# Mutating an antibody Fv against a Papaver J domain-containing protein

Target, a J domain-containing protein from Papaver: MEMEIDHYVVLGLPSGERGAKLTDADIKKAYKTKALELHPDKRPDDPNANINFLKLTESYEILKDETQRKILDDRVQRQRQSSKLNAYLHKREGTASLPADIKVRMWLNNMGRF

Starting Fv, with VH and VL each numbered sequentially: VH: EVQLLESGGGLVQPGGSLRLSCAASGFTVNDYFMNWVRQAPGKGLEWVSSIFPEVDVIYYADSVKGRFTISRDNSKNTLYLQMNSLRAEDTAVYYCAGLYFAKKIEVWGQGTTVTVSS VL: DIQMTQSPSSLSASVGDRVTITCRSSQRIEIYLNWYQQKPGKAPKLLIFVANNLLSGVPSRFRGSGSETDFTLTISGLQPEDSATYYCQQFYNYPYTFGGGTKVEIK

The two are predicted to dock like this:
Amino acid sequence: MEMEIDHYVVLGLPSGERGAKLTDADIKKAYKTKALELHPDKRPDDPNANINFLKLTESYEILKDETQRKILDDRVQRQRQSSKLNAYLHKREGTASLPADIKVRMWLNNMGRF
Amino acid sequence: EVQLLESGGGLVQPGGSLRLSCAASGFTVNDYFMNWVRQAPGKGLEWVSSIFPEVDVIYYADSVKGRFTISRDNSKNTLYLQMNSLRAEDTAVYYCAGLYFAKKIEVWGQGTTVTVSS
Amino acid sequence: DIQMTQSPSSLSASVGDRVTITCRSSQRIEIYLNWYQQKPGKAPKLLIFVANNLLSGVPSRFRGSGSETDFTLTISGLQPEDSATYYCQQFYNYPYTFGGGTKVEIK
């Protein structure tokens, strides 16, 4: 299983809901700032300096692209919502019951898999 | 449609200078990883120089360091290669090429011929 | 500098044949290698991005594989229009060196 790259983190930016609200200007500024930090001239002893800079540039290009960024943002949003629901259900399993609205949502999710 | 068009090639004597231009249409030069690649007659491809999008991170092949300068003019959407102190071994077709990593888009010009001969 | 050794330097094959071209780097380049096709008098054309990613519009008979130091371009079911010279290029570190090329001819 390959791990999904969080391109916001590569640029040193917040991810999730805060990342999704960033402007194109914010993204560009982050790239330029990170490019100064990761500049190969500043990292002569790092054998990965060049490839890390190429990866930075790729992440910038993804976040600059409206379609690819939306796919990333939607995936992160779904993962956070699923994690919150799972954490809530896990915490509540130590009692005897779940709230009625949560049980209904769980049941509907299972039906949607048909 | 994205296109690159090189110009400025020609015949020049050793020690002379030329400036190659690479005009882009259908995309912004500043958004792409831009490269010069050359090919001597009957030979393979040789990377010459690169410039990264948005920033002045620039690399040169050792064979051209100190003699060639890559630059871009965003107002004209054009990449340049200033070539000084030309030598016979610089004789080649010079291509400009752009790469957009995230979309796997690559565009090449058709090349411009530089001949360095006395 | 990372040297790219490409083999064979030339080959001759028939339409329908399976053709294999190799590219070996002098040091580890992970997966950061591209494959190009160049026909006479034309600019190079990118076929394979980052070892094994086929570009849109490139026929599925082309396949890239390998990692680290050993990379392969395979053409399964060679066609007349595949007559060209093929180059690998690493972009793990500058200078972004090319292999010496493999000329593919149709018998």

All structures and binding effects described here are computed predictions, not measurements.

## VH Val55 to Ile, VL Tyr32 to Phe

VH Val55 rests against target Lys32 and Ala35, and VL Tyr32 against target Ile51. What do Ile and Phe do in their places?

Result: Predicted affinity is much lower, and no reliable pose emerges to explain why these conservative mutations cost so much.

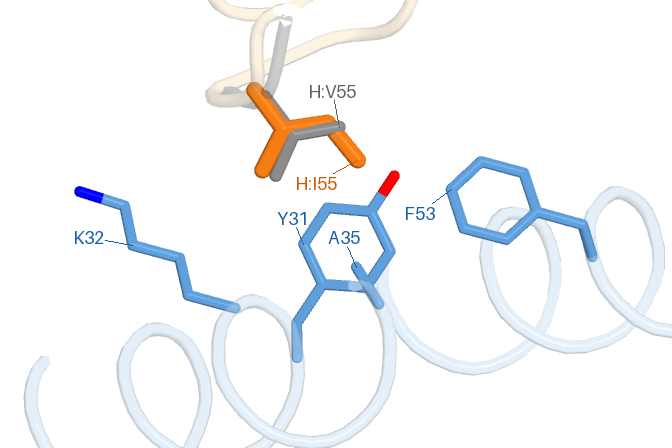
VH Val55 to Ile overlaid on the template's pose (old side chain gray, new orange), with target Tyr31, Lys32, Ala35 and Phe53 in blue. Dashes in these pictures mark polar contacts in a single prediction; the text follows the consensus of the predictions, so the two can differ.

## VH Tyr100 to His, VL Phe91 to Thr

VH Tyr100 lies against target Glu61 and hydrogen-bonds to its backbone, while VL Phe91 grazes target Asn50, Ile51 and Leu54. What if both shrink?

Result: The variant is far inferior by the score. It cannot be placed confidently, and neither mutation can be singled out.

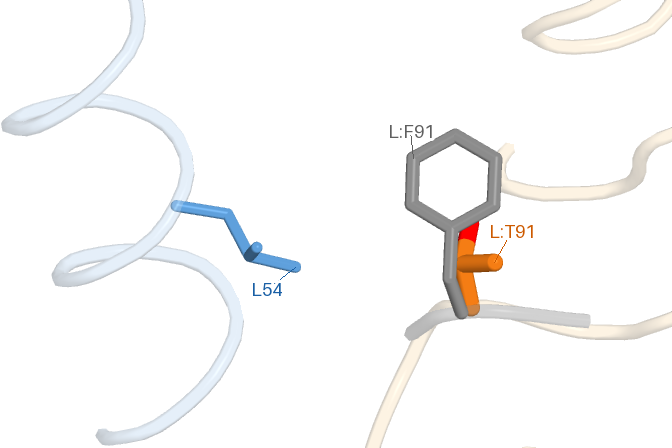
VL Phe91 to Thr near target Leu54, overlaid on the template's pose.

## VL Phe91 to Trp, VL Tyr92 to Phe

Beside the lightly engaged VL Phe91, VL Tyr92 touches target Ile51 and hydrogen-bonds to Asn48 and Asn50. What follows from enlarging the first ring and removing the second's hydroxyl?

Result: The pair is predicted to be beneficial and becomes the template. Both backbones bond to target Asn50, and the Asn48 bond disappears. VL Tyr94 gains a hydrogen bond to target Asp41, suggesting a better-seated loop.

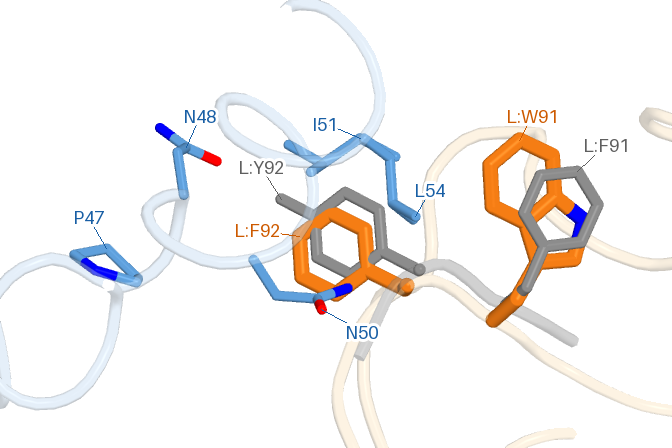
VL Phe91 to Trp and Tyr92 to Phe, with target Asn48, Asn50, Ile51 and Leu54.

## VH Leu99 to Ile, VH Ala102 to Ser

VH Leu99 brushes target Glu61. VH Ala102 contacts target Glu61 and Ile62, its backbone bonding to Glu61 and Gln68. How do Ile and Ser compare?

Result: Predicted affinity is higher, and both mutations join the template. VH Ile99 stays peripheral, while the Ser102 hydroxyl hydrogen-bonds to target Glu61 and Gln68. Those bonds may explain the gain, though Ser is not tested alone.

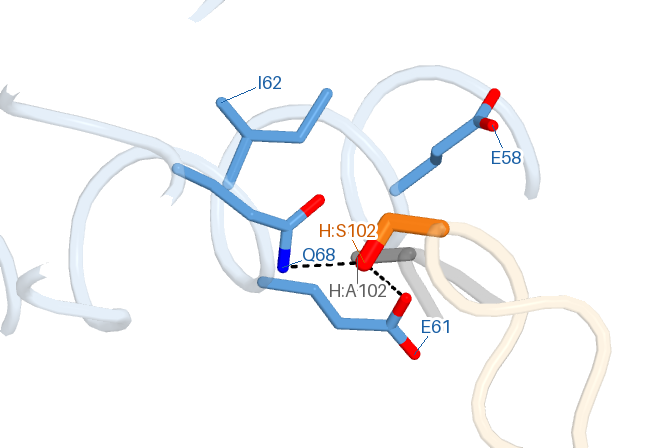
VH Ala102 to Ser, with target Glu58, Glu61, Ile62 and Gln68.

## VH Tyr100 to Ile, VL Trp91 to Met

VH Tyr100 holds target Glu61, and the VL Trp91 backbone bonds to target Asn50. What happens when nonaromatic hydrophobic residues replace them?

Result: The change is predicted to be deleterious. VL Met91 keeps its backbone bond, but VH Ile100 scarcely reaches target Glu61, so losing tyrosine's length and hydroxyl is a plausible cause.

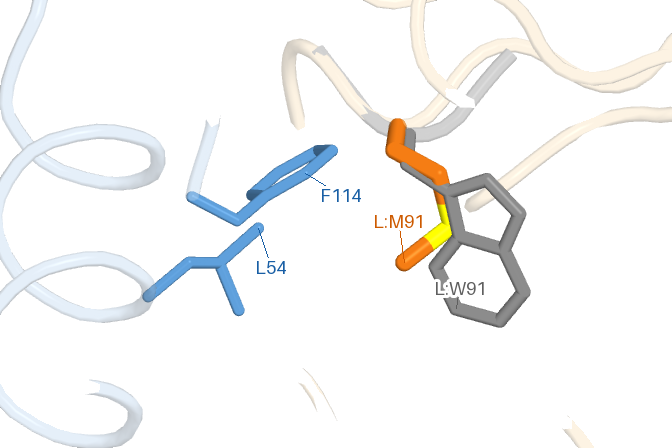
VL Trp91 to Met, with target Leu54 and Phe114.

## VL Tyr32 to Asp, VL Phe92 to His

VL Tyr32 and Phe92 both press on target Ile51. How do the more polar Asp and His fare?

Result: Predicted affinity is far lower. The pose shifts, both residues lose their packing against target Ile51, and VL Tyr94 releases target Asp41. Polar groups probably make poor cover for isoleucine.

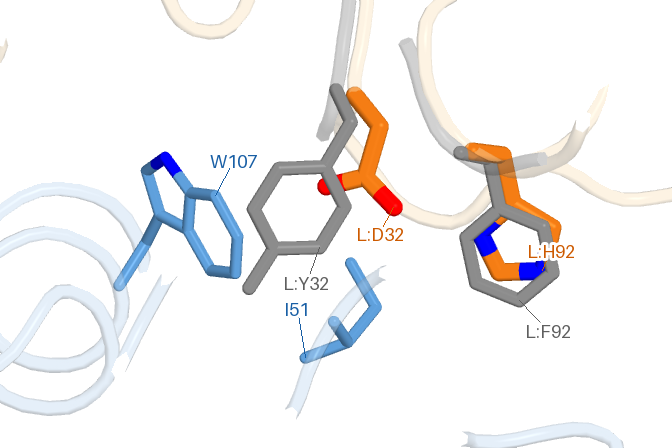
VL Tyr32 to Asp and Phe92 to His near target Ile51 and Trp107, with the template overlaid on the new pose.

## VH Ser102 to Met, VL Tyr96 to Ile

VH Ser102 hydrogen-bonds to target Glu61 and Gln68, and VL Tyr96 to target Asn50. What if both become nonpolar?

Result: This is predicted to be strongly deleterious. The modelled pose is uncertain, but the loss of two bonding hydroxyls is a likely contributor.

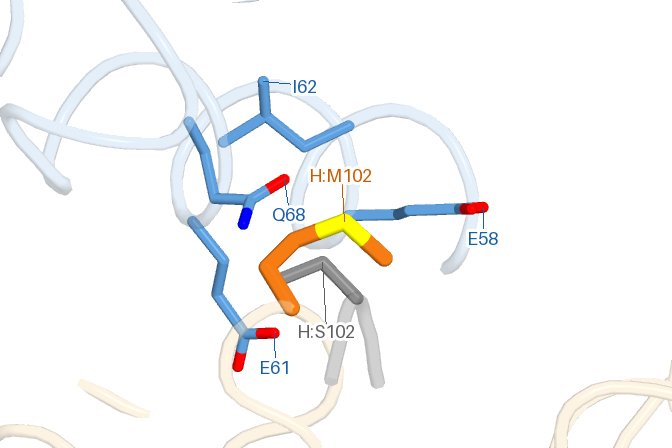
VH Ser102 to Met, with target Glu58, Glu61, Ile62 and Gln68.

## VH Phe52 to Tyr, VH Ser102 to Asn

VH Phe52 sits on target Phe53, Leu54 and Thr57, while VH Ser102 bridges target Glu61 and Gln68. What do slightly larger polar replacements bring?

Result: By the score, the variant is greatly inferior. VH Tyr52 keeps its packing, but Asn102 makes only glancing contacts, and VH Lys103 loses its salt bridge to target Asp65. An amide may not fit where the hydroxyl does.

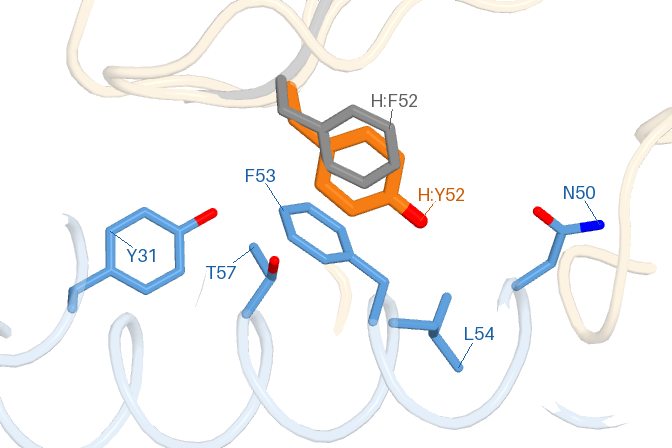
VH Phe52 to Tyr, with target Phe53, Leu54 and Thr57.

## VH Phe52 to His, VL Tyr32 to Phe

VH Phe52 covers target Phe53, Leu54 and Thr57, and VL Tyr32 covers target Ile51. What if the first ring gains polarity and the second loses it?

Result: Predicted affinity is lower. VH His52 hydrogen-bonds to target Thr57, and VL Phe32 adds target Trp107 and Leu108 to its neighbors. These contacts do not explain the decline.

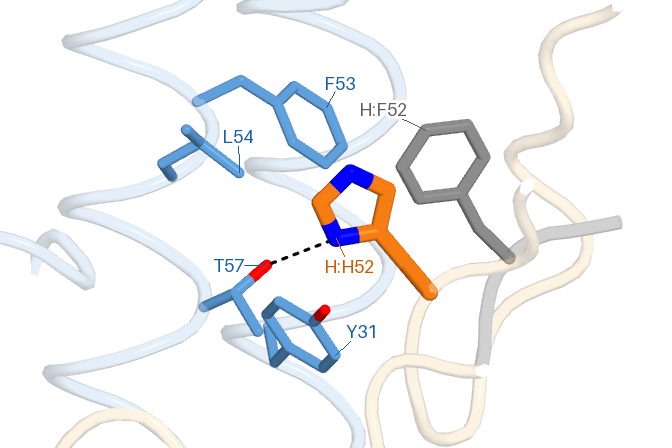
VH Phe52 to His, with target Tyr31, Phe53, Leu54 and Thr57.

## VH Tyr100 to Gly, VH Lys104 to Val

VH Tyr100 engages target Glu61, whereas VH Lys104 has no lasting partner. What is the effect of Gly and Val?

Result: The pair is predicted to be highly deleterious. In a shifted pose, VH Gly100 loses contact and Val104 meets target Glu61, Ile62 and Asp65. Glycine may remove an anchor and loosen the loop.

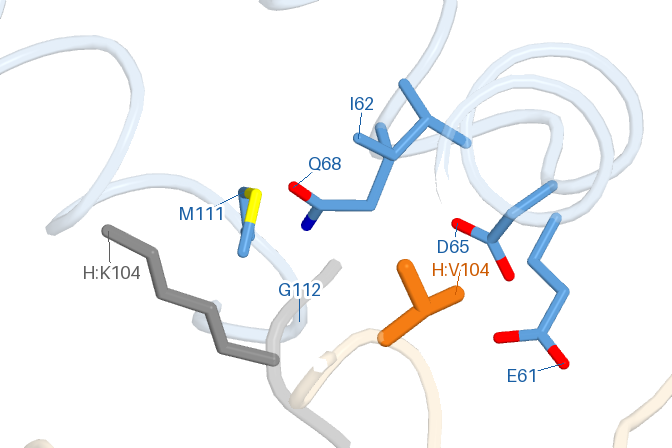
VH Lys104 to Val near target Glu61, Ile62 and Asp65, with the template overlaid on the new pose.

## VH Asp31 to Ser, VH Ser102 to Tyr

VH Asp31 forms a salt bridge with target Lys64, and VH Ser102 bonds to target Glu61 and Gln68. What comes of neutralizing one and enlarging the other?

Result: The score rates this variant far inferior. VH Ser31 makes only a hydrogen bond to target Lys64. VH Tyr102 still bonds to target Gln68 but loses the side-chain bond to Glu61. Either loss could contribute.

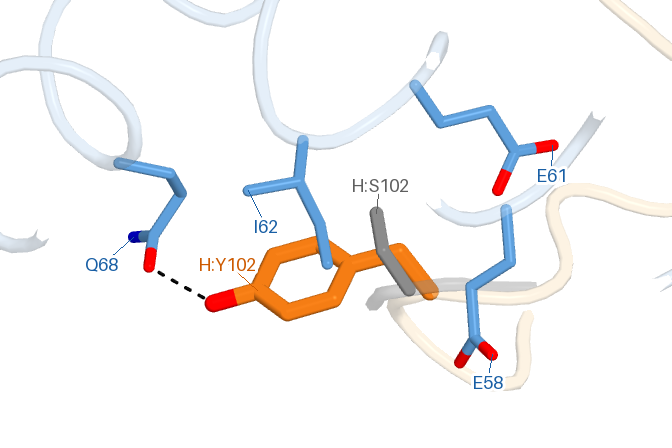
VH Ser102 to Tyr, with target Glu58, Glu61, Ile62 and Gln68.

## VL Asn52 to Ser, VL Phe92 to Tyr

VL Asn52 makes no consistent contact, while VL Phe92 meets target Asn50 and Ile51. What do Ser and the original Tyr do here?

Result: The pair is predicted to be neutral, and the template stays. VL Tyr92 makes the same contacts as Phe, hinting that the earlier VL gain owes more to Trp91.

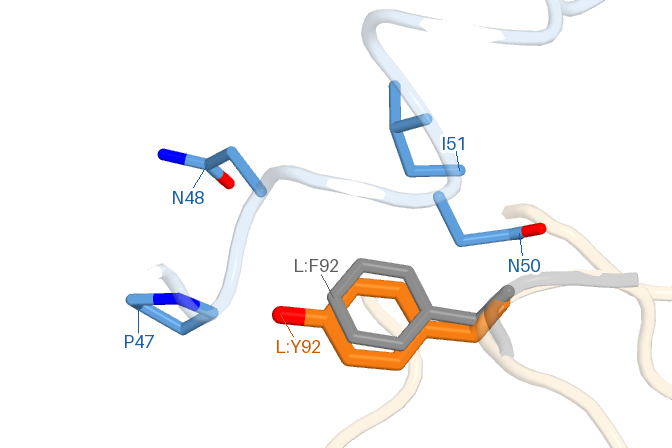
VL Phe92 to Tyr, with target Pro47, Asn48, Asn50 and Ile51.

## VH Tyr100 to Arg, VL Phe92 to Tyr

VH Tyr100 lies on target Glu61, and VL Phe92 on target Ile51. How does Arg fare alongside the restored Tyr?

Result: Predicted affinity is lower, although VH Arg100 adds a salt bridge to target Glu61 and VL Tyr92 bonds to the target Pro47 backbone. VH Glu54 loses packing against target Lys28, Tyr31 and Lys32. Since the previous variant tolerates Tyr, Arg is the likelier cause.

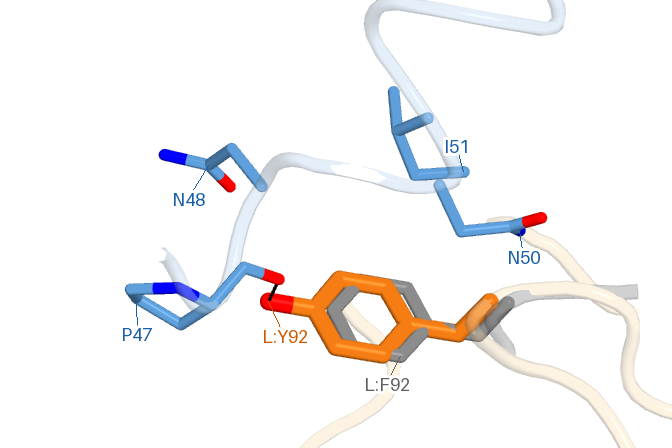
VL Phe92 to Tyr beside target Pro47, Asn48, Asn50 and Ile51.

## VH Tyr100 to Asn, VH Lys103 to His

VH Tyr100 bonds to target Glu61, while VH Lys103 pairs with target Asp65 and touches Gln68. What happens with shorter polar residues?

Result: The variant is far inferior by the score, with no dependable pose. Asn may lack the necessary reach, and mostly uncharged His probably cannot sustain the salt bridge.

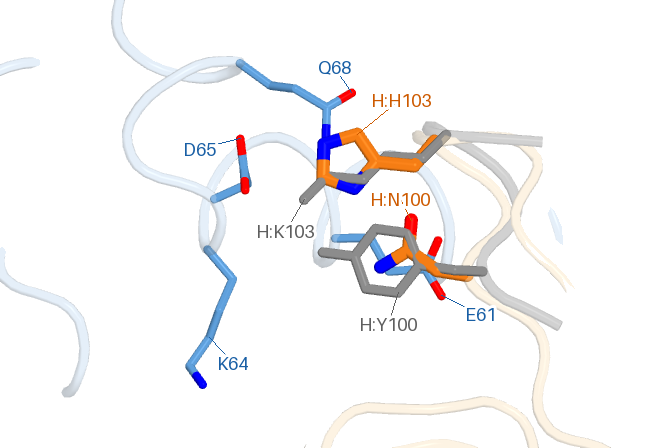
VH Tyr100 to Asn and Lys103 to His, with target Glu61, Lys64, Asp65 and Gln68.

## VH Tyr100 to Asn, VH Ser102 to His

VH Tyr100 and Ser102 both hydrogen-bond to target Glu61. How do Asn and His serve instead?

Result: Predicted affinity is much lower, and the binding geometry is unresolved. Reshaping both partners plausibly disrupts the bonds around target Glu61.

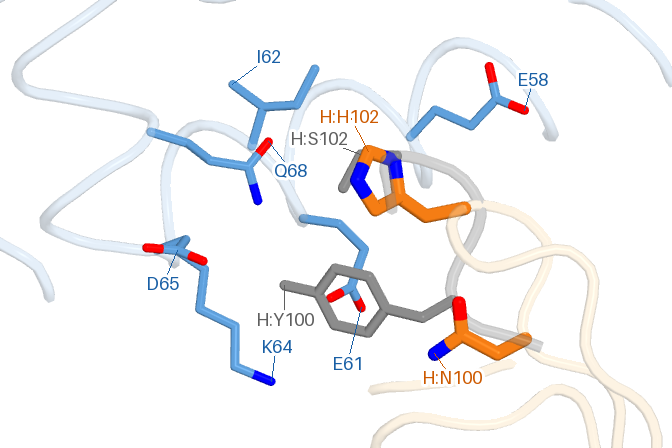
VH Tyr100 to Asn and Ser102 to His, with target Glu61, Ile62 and Gln68.

## VH Ile99 to Tyr, VH Ser102 to Trp

VH Ile99 skims target Glu61, and VH Ser102 sits among target Glu61, Ile62 and Gln68. What if both become large aromatics?

Result: The mutations are predicted to be severely deleterious. Crowding is a reasonable guess, but there is no trustworthy pose to confirm it.

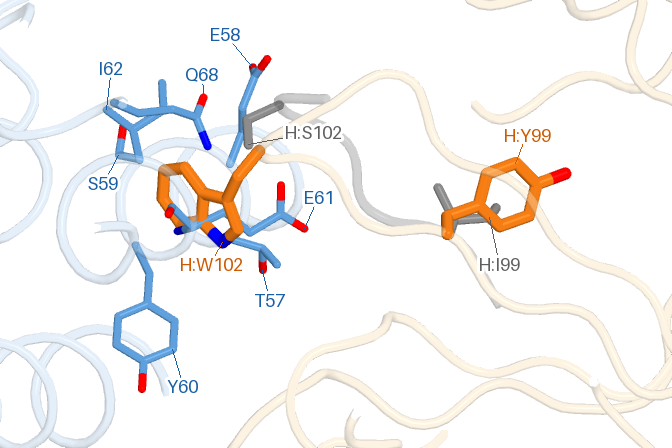
VH Ile99 to Tyr and Ser102 to Trp near target Glu61, Ile62 and Gln68, overlaid on the template's pose.

## VH Leu99 to Ile and Ala102 to Ser, VL Phe91 to Trp and Tyr92 to Phe

The best design carries these four mutations and is far superior to the start by the score.

Final sequence: VH: EVQLLESGGGLVQPGGSLRLSCAASGFTVNDYFMNWVRQAPGKGLEWVSSIFPEVDVIYYADSVKGRFTISRDNSKNTLYLQMNSLRAEDTAVYYCAGIYFSKKIEVWGQGTTVTVSS VL: DIQMTQSPSSLSASVGDRVTITCRSSQRIEIYLNWYQQKPGKAPKLLIFVANNLLSGVPSRFRGSGSETDFTLTISGLQPEDSATYYCQQWFNYPYTFGGGTKVEIK

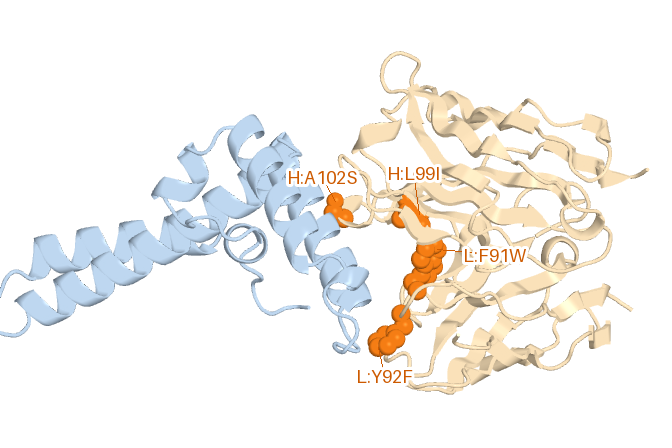
The final complex, with the target pale blue, the binder pale orange and the mutated side chains as orange spheres.

## What does this target want from a binder?

The predictions favor a VH loop built around target Glu61: Tyr100 to reach its backbone, Phe101 for packing, and a small hydroxyl-bearing Ser102. They favor keeping the charge pairs too, with VH Asp31 facing target Lys64, VH Glu54 facing target Lys28 and Lys32, and VH Lys103 facing target Asp65.

For nonpolar surfaces, they favor VH Phe52 on target Phe53 and Leu54, and VL Tyr32 with Phe or Tyr at VL 92 on target Ile51. VL Trp91 and Tyr96 supply hydrogen bonds to target Asn50, and VL Tyr94 one to target Asp41.

The predictions argue against replacing VH Tyr100, enlarging VH Ser102, or putting strongly polar residues against target Ile51. Because every variant pairs two mutations, these single-position preferences remain inferences.